Side-chain replacements in a minibinder for fatty acid-binding protein 9-like

The target is fatty acid-binding protein 9-like, from Amniota.

Target sequence: MVEPFLGTWKLVSSENFEDYMKELGVDTAARSVAGLQKPSITISADGDMVRITTESPLINTEICFKLGEEFDETTADNRKVESIVTLEGGSMIHTQKWLGKETTIKRKIVNGKMVVECTMNHIVSTRIYEKV

Starting binder sequence: QIINERDERNYKYRYRRRLFELTVRAIRLVERLREANDGSDDALSDEDFRKFAYRKVSRFLYEEAGDLDPERAFIILEIILEYLKQ

Folding the sequences together gives this model.
């Protein structure tokens, strides 16, 4: 059920995001730029289609998908990945696969905030968003 | 009408990508300047280095992206100023 995720969310805290990006292979200068961004995320749904839009001064991305169906995605750091998004136990789990590698972006609602956990290998970044 | 909305969305995303890439290049310039400054017998103070680096980034933007309007150039410059505070 995607209802709890719908709306516009603004980044209020970020932990280990530089280490996560480094594990993805993002170079130092690009990590510095991305780390300075405080994005807003808008999640909406129309029928069985879900849209997630990220907006900031330097980074804008948009993905549209059906839960459980693989789709092609070009990420903000310019990886071309195969993605799938599923709902499991109240969490929205976005898996990206490319070149034999895998990362997950897990979104869950905790006390009215959206907690986003990004995992690559053994590195976990936690980014917390509040609804606007 | 639908084409106009799609074209605007595509332009907005491409435009943000260009600003991101220019900002990355500006940070690389700053770091090259910092390395040169740290190796100099007459290294600038932190405050003077920030002023020097800001001038160099401003010139870089003028030379590499002179077609940017002032509002967009200021977006990049504000991010560089924030970077220089760290």
């Amino acid at each position: 059920m995607v209802e709890p995720f719908l709306g516009t969310w603004k980044l209020v805290s970020s932990e280990n995001f530089e280490d996560y990006m480094k594990e993805l292979g993002v170079d130092t200068a690009a990590r510095s730029v991305a780390g300075l961004q405080k994005p807003s995320i808008t999640i909406s749904a129309d029928g069985d289609m879900v849209r997630i839009t990220t907006e900031s001064p330097l980074i804008n991305t948009e993905i549209c998908f059906k839960l459980g169906e693989e789709f092609d995605e070009t990420t903000a750091d310019n990886r071309k990945v195969e993605s799938i998004v599923t709902l499991e136990g109240g969490s929205m789990i976005h898996t990206q696969k490319w070149l034999g590698k895998e990362t997950t972006i897990k979104r869950k609602i905790v006390n009215g905030k959206m907690v986003v956990e990004c995992t690559m290998n053994h590195i976990v970044s936690t980014r917390i968003y509040e609804k606007v | 009408q639908i084409i106009n909305e799609r074209d605007e969305r595509n332009y907005k995303y491409r435009y943000r990508r260009r600003l991101f890439e220019l900002t990355v290049r500006a940070i690389r310039l700053v770091e090259r300047l910092r390395e040169a400054n740290d190796g100099s017998d007459d290294a600038l103070s932190d405050e003077d280095f920030r002023k020097f680096a800001y001038r160099k980034v401003s010139r870089f933007l003028y030379e590499e992206a002179g077609d940017l309007d002032p509002e967009r150039a200021f977006i990049i410059l504000e991010i560089i100023l924030e970077y220089l505070k760290q």

All structures here are predicted, and each verdict on binding is computed from them rather than measured.

Round 1 takes the starting binder as the template and makes the replacement Thr23→Pro in its first helix. The variant is predicted to bind worse. Threonine rests against the target's Val33 and Leu58, while proline reaches only Val33. Binder Arg16 also loses Leu58, although the third helix gains contacts with that target loop. Proline cannot donate a backbone hydrogen bond, so it may distort the first helix.

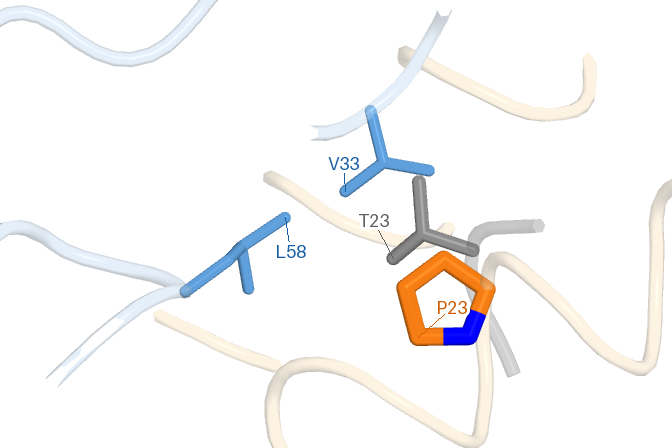
Thr23→Pro beside target Val33 and Leu58, with the old side chain gray, the new one orange and target residues blue. Only one of the repeated predictions is pictured each time, with dashes for its possible hydrogen bonds; the text counts only contacts that most of the models share.

Round 2 tries Arg16→Lys in the same helix, and the modelled interface improves. Arginine hydrogen-bonds to the target backbone at Ser56 and Pro57 and lies against Leu58 and Asn60. Lysine keeps the Ser56 bond, lies along Pro57, Leu58 and Asn60, and adds a hydrogen bond to Asn60. Its slimmer tip may fit this site better, even though binder Arg17 loses its bond to the backbone of target Ala76. Lys16 enters the template.

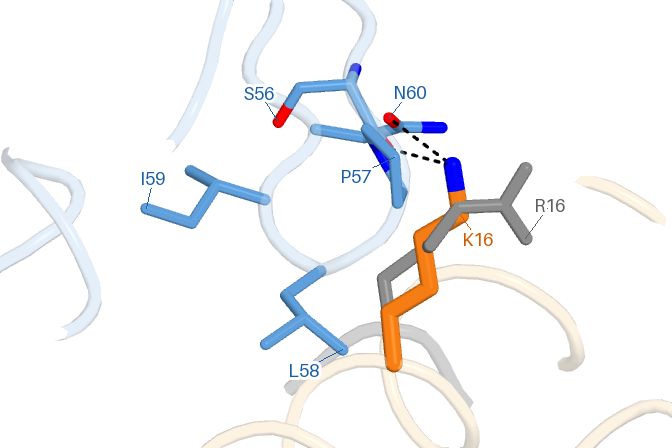
Arg16→Lys with the target stretch from Ser56 to Asn60.

In round 3, Ile27→Tyr is expected to hurt badly. Isoleucine, farther along the first helix, touches Ala29 on a target helix. Tyrosine also reaches Ser32 and Val33 and hydrogen-bonds to Ser32, but binder Tyr83 loses Ser32 and binder Leu19 loses target Leu58. The ring probably wins its contacts by crowding out others.

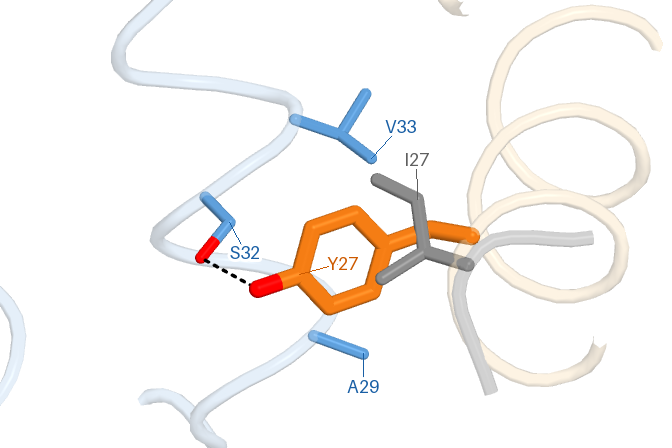
Ile27→Tyr beside target Ala29, Ser32 and Val33.

Round 4 combines Lys16→Tyr with Thr23→Tyr, a pairing computed to be highly unfavorable. In the template, these positions engage the target's Ser56 to Asn60 stretch and Val33. The variant cannot be placed reliably on the target, so its contacts are unknown. The rings may be too bulky, but neither can be blamed separately.

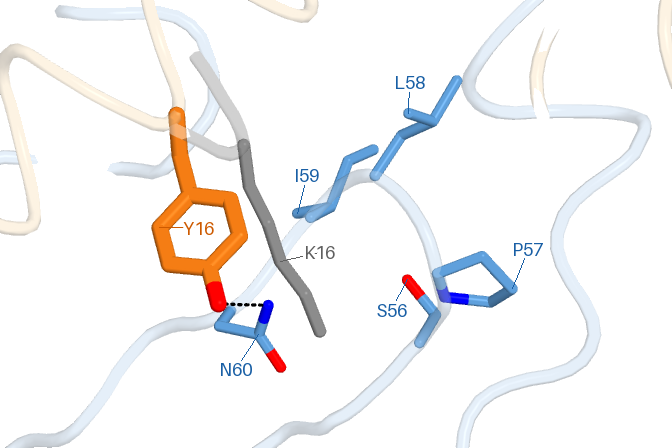
Lys16→Tyr with target residues Ser56 through Asn60.

With Arg17→Asn in round 5, the design is much less likely to bind, by the model. Arginine only grazes target Asn78, and asparagine only grazes target Leu58. Next door, binder Lys16 trades its hydrogen bond to target Asn60 for one to the Pro57 backbone. That shift may contribute, but the contacts do not fully explain so large a loss.

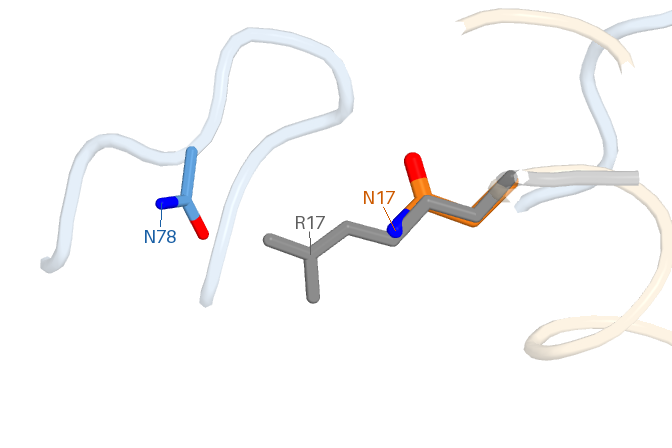
Arg17→Asn near target Asn78.

Round 6 pairs Lys12→Ser with Ile27→His, and the modelled interface deteriorates sharply. Serine hydrogen-bonds to target Asn60, which lysine hardly reaches. Histidine behaves like the earlier tyrosine: it spreads from target Ala29 onto Ser32 and Val33 and bonds to Ser32, while binder Tyr83 loses that residue. The resemblance points to the ring at position 27, though this round cannot separate the replacements.

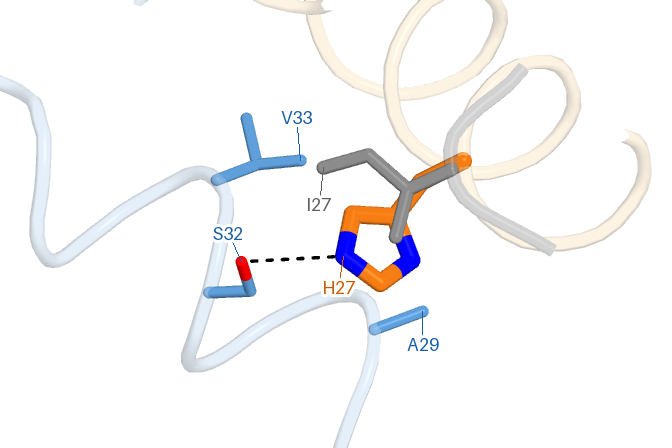
Ile27→His beside target Ala29, Ser32 and Val33.

Round 7 makes Tyr13→Phe, which leaves predicted binding about the same. Either ring extends from the first helix onto Asn60 and Thr61 in a target strand, suggesting that the hydroxyl adds little. Binder Arg9 loses touch with target Glu62 at no evident cost. The template keeps Tyr13.

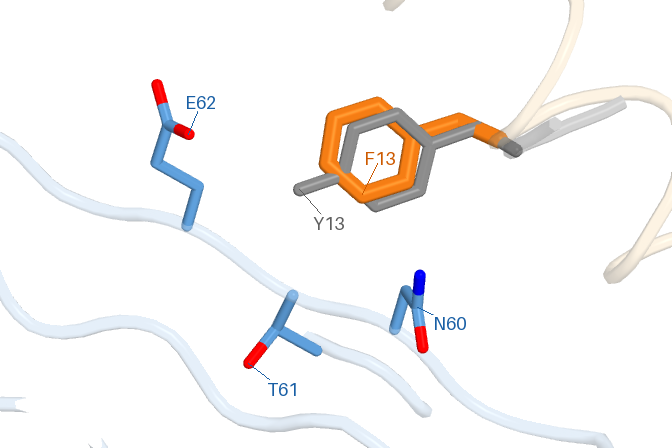
Tyr13→Phe with target Asn60, Thr61 and Glu62.

Round 8 moves to the third helix with Glu82→Asn, and the variant is predicted to bind far worse. Glutamate leans on target Leu36, whereas the shorter asparagine makes no lasting contact. Binder Ile79 picks up Leu36 and binder Ile75 meets target Pro57, without making up the loss. Charged side chains can pack through their carbon stems, so reach may matter here, though the lost charge could too.

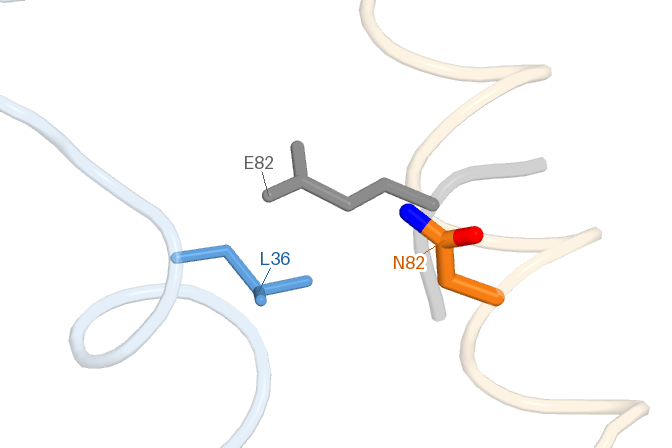
Glu82→Asn near target Leu36.

In round 9, Ile27→Val is computed to be favorable. Although smaller than isoleucine, valine keeps target Ala29 and adds Val33. Binder Phe20 gains target Ala34, but it also does so in the tyrosine and histidine variants, so that contact alone cannot explain the gain. More plausibly, a compact nonpolar group lets the helices settle together without pushing binder Tyr83 off target Ser32. Val27 joins Lys16 in the template.

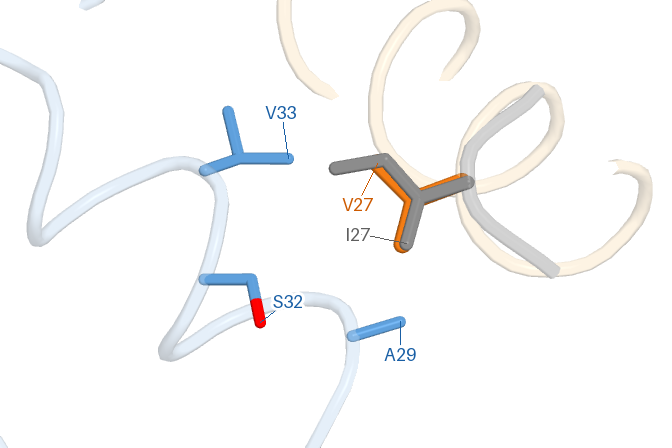
Ile27→Val beside target Ala29, Ser32 and Val33.

Round 10 tests Glu31→Met in the first helix, and the modelled interface holds about level. Glutamate has no persistent partner on the target, while methionine lies against its Thr28 and Ala29. Binder Phe20 loses target Ala34, so the changes may cancel, or each may matter little. The template is unchanged.

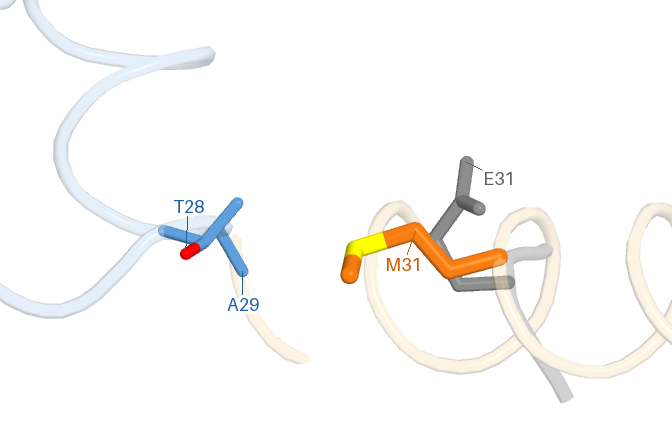
Glu31→Met with target Thr28 and Ala29.

Round 11 makes Gln86→Ile at the binder's C-terminus, a replacement expected to hurt. Glutamine just brushes target Leu36, and isoleucine finds no stable contact. An exposed nonpolar group may suit this tail poorly, but the contacts offer little explanation.

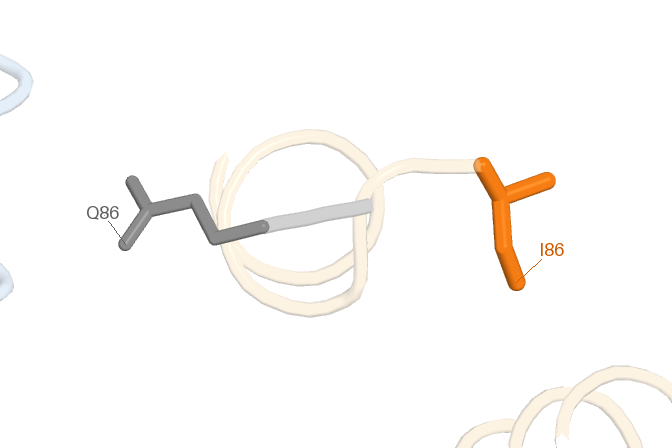
Gln86→Ile with the old binder laid onto the new pose and no target residue close enough to draw.

In round 12, Thr23→Trp makes the design far less likely to bind, by the model. Threonine sits against target Val33 and Leu58, while the tryptophan variant yields no trustworthy arrangement of the complex. Round 4 also puts a ring here and ends the same way, which suggests that the space is too tight for aromatic side chains.

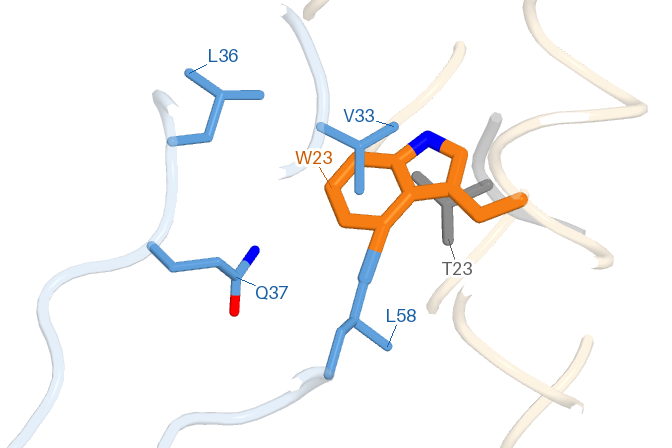
Thr23→Trp among target Val33, Leu36, Gln37 and Leu58.

Round 13 brings Tyr13→Arg together with Ile79→Thr, and the result is predicted to bind better. Arginine retains the contact with target Asn60, also lies on Thr61, and forms a salt bridge with Glu62. Its long stem and positive tip seem well matched to this strand. In the third helix, threonine touches target Leu58 as isoleucine does, and binder Ile75 gains Pro57 and Leu58. One possible cost is that binder Arg9 moves near the like-charged target Arg51. Neither replacement can be credited alone, and both pass into the template.

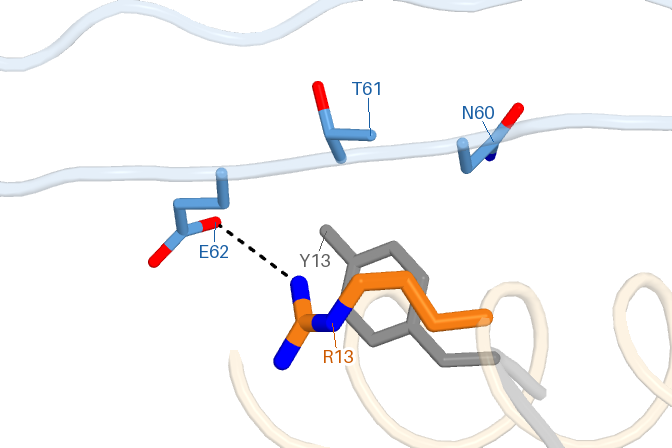
Tyr13→Arg with target Asn60, Thr61 and Glu62.

Round 14 tries Lys12→Ile, which is computed to be roughly neutral. Both side chains merely skim target Asn60, consistent with a position at the rim of the interface. The template retains lysine.

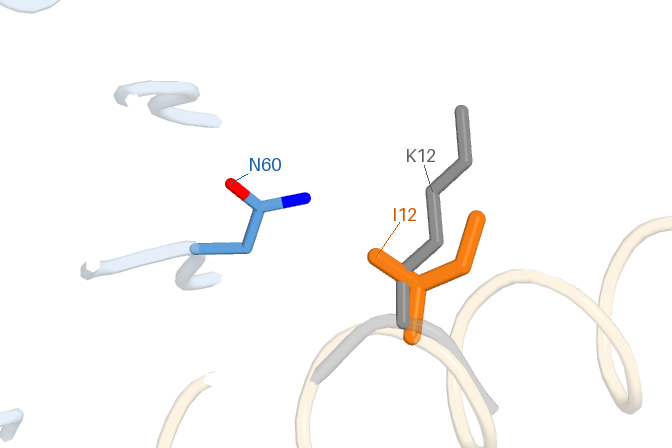
Lys12→Ile near target Asn60.

Round 15 repeats Glu31→Met on the current template, and it is expected neither to help nor to hurt. Methionine turns a glancing approach to target Thr28 and Ala29 into firmer packing. As in round 10, extra contact at this edge seems to be worth little, and Glu31 stays.

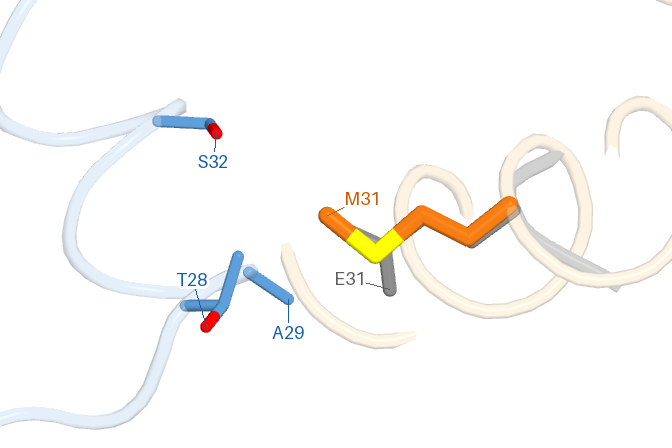
Glu31→Met with target Thr28, Ala29 and Ser32.

Round 16 makes Arg59→Lys in the binder's second helix, with essentially no change in predicted binding. Neither residue holds a contact with the target, and the charge is conserved. The replacement is not kept.

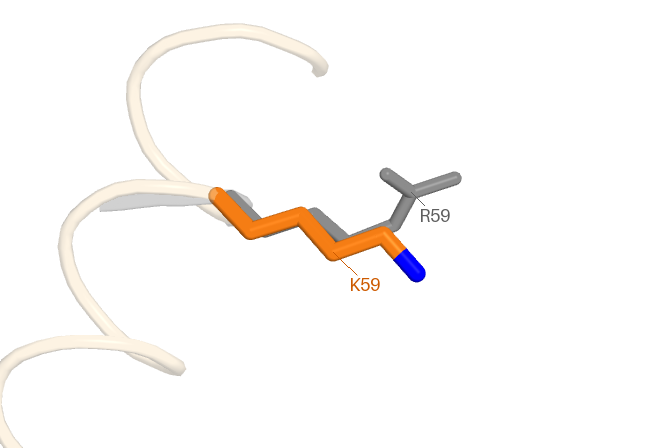
Arg59→Lys, with no target residue close enough to draw.

The best design overall is the template from round 13, carrying Tyr13→Arg, Arg16→Lys, Ile27→Val and Ile79→Thr. It is predicted to bind far better than the starting binder, and its interface is modelled with confidence.

Final binder sequence: QIINERDERNYKRRYKRRLFELTVRAVRLVERLREANDGSDDALSDEDFRKFAYRKVSRFLYEEAGDLDPERAFIILETILEYLKQ

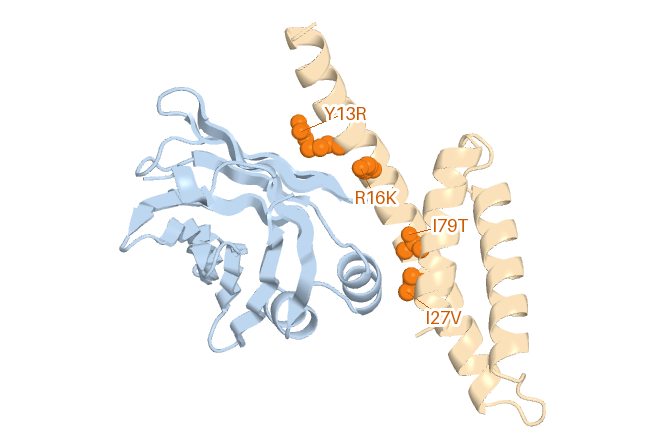
The whole final complex, with the target pale blue, the binder pale orange and the side chains that differ from the start as orange spheres.

The predictions favor a binder that covers the nonpolar surface formed by the target's helical Ala29, Ala30 and Val33 and its loop around Leu58. The binder's first helix does this with Leu19, Phe20 and Val24, none of them varied here, and with Thr23 and Val27. Position 23 appears to need a small side chain compatible with a helix, and position 27 a compact nonpolar one. On the binder's third helix, Ile75 and Thr79 meet the same target loop, while the long Glu82 reaches target Leu36 and Tyr83 rests on target Ser32.

Around this patch, the models favor long, positive binder side chains: Lys16 for hydrogen bonds to target Ser56 and Asn60, and Arg13, tested only alongside Thr79, for a salt bridge to target Glu62. Binder Arg28, never varied, pairs with target Asp27, and binder Arg17 is worth keeping despite its slight contact. The single replacements tried at binder positions 12, 31 and 59 make little difference. The predictions argue against proline at 23, rings at 23 or 27, asparagine at 17 or 82, and isoleucine at 86. Near the center of this interface, they favor a side chain that fits among its neighbors over a larger one that touches more of the target.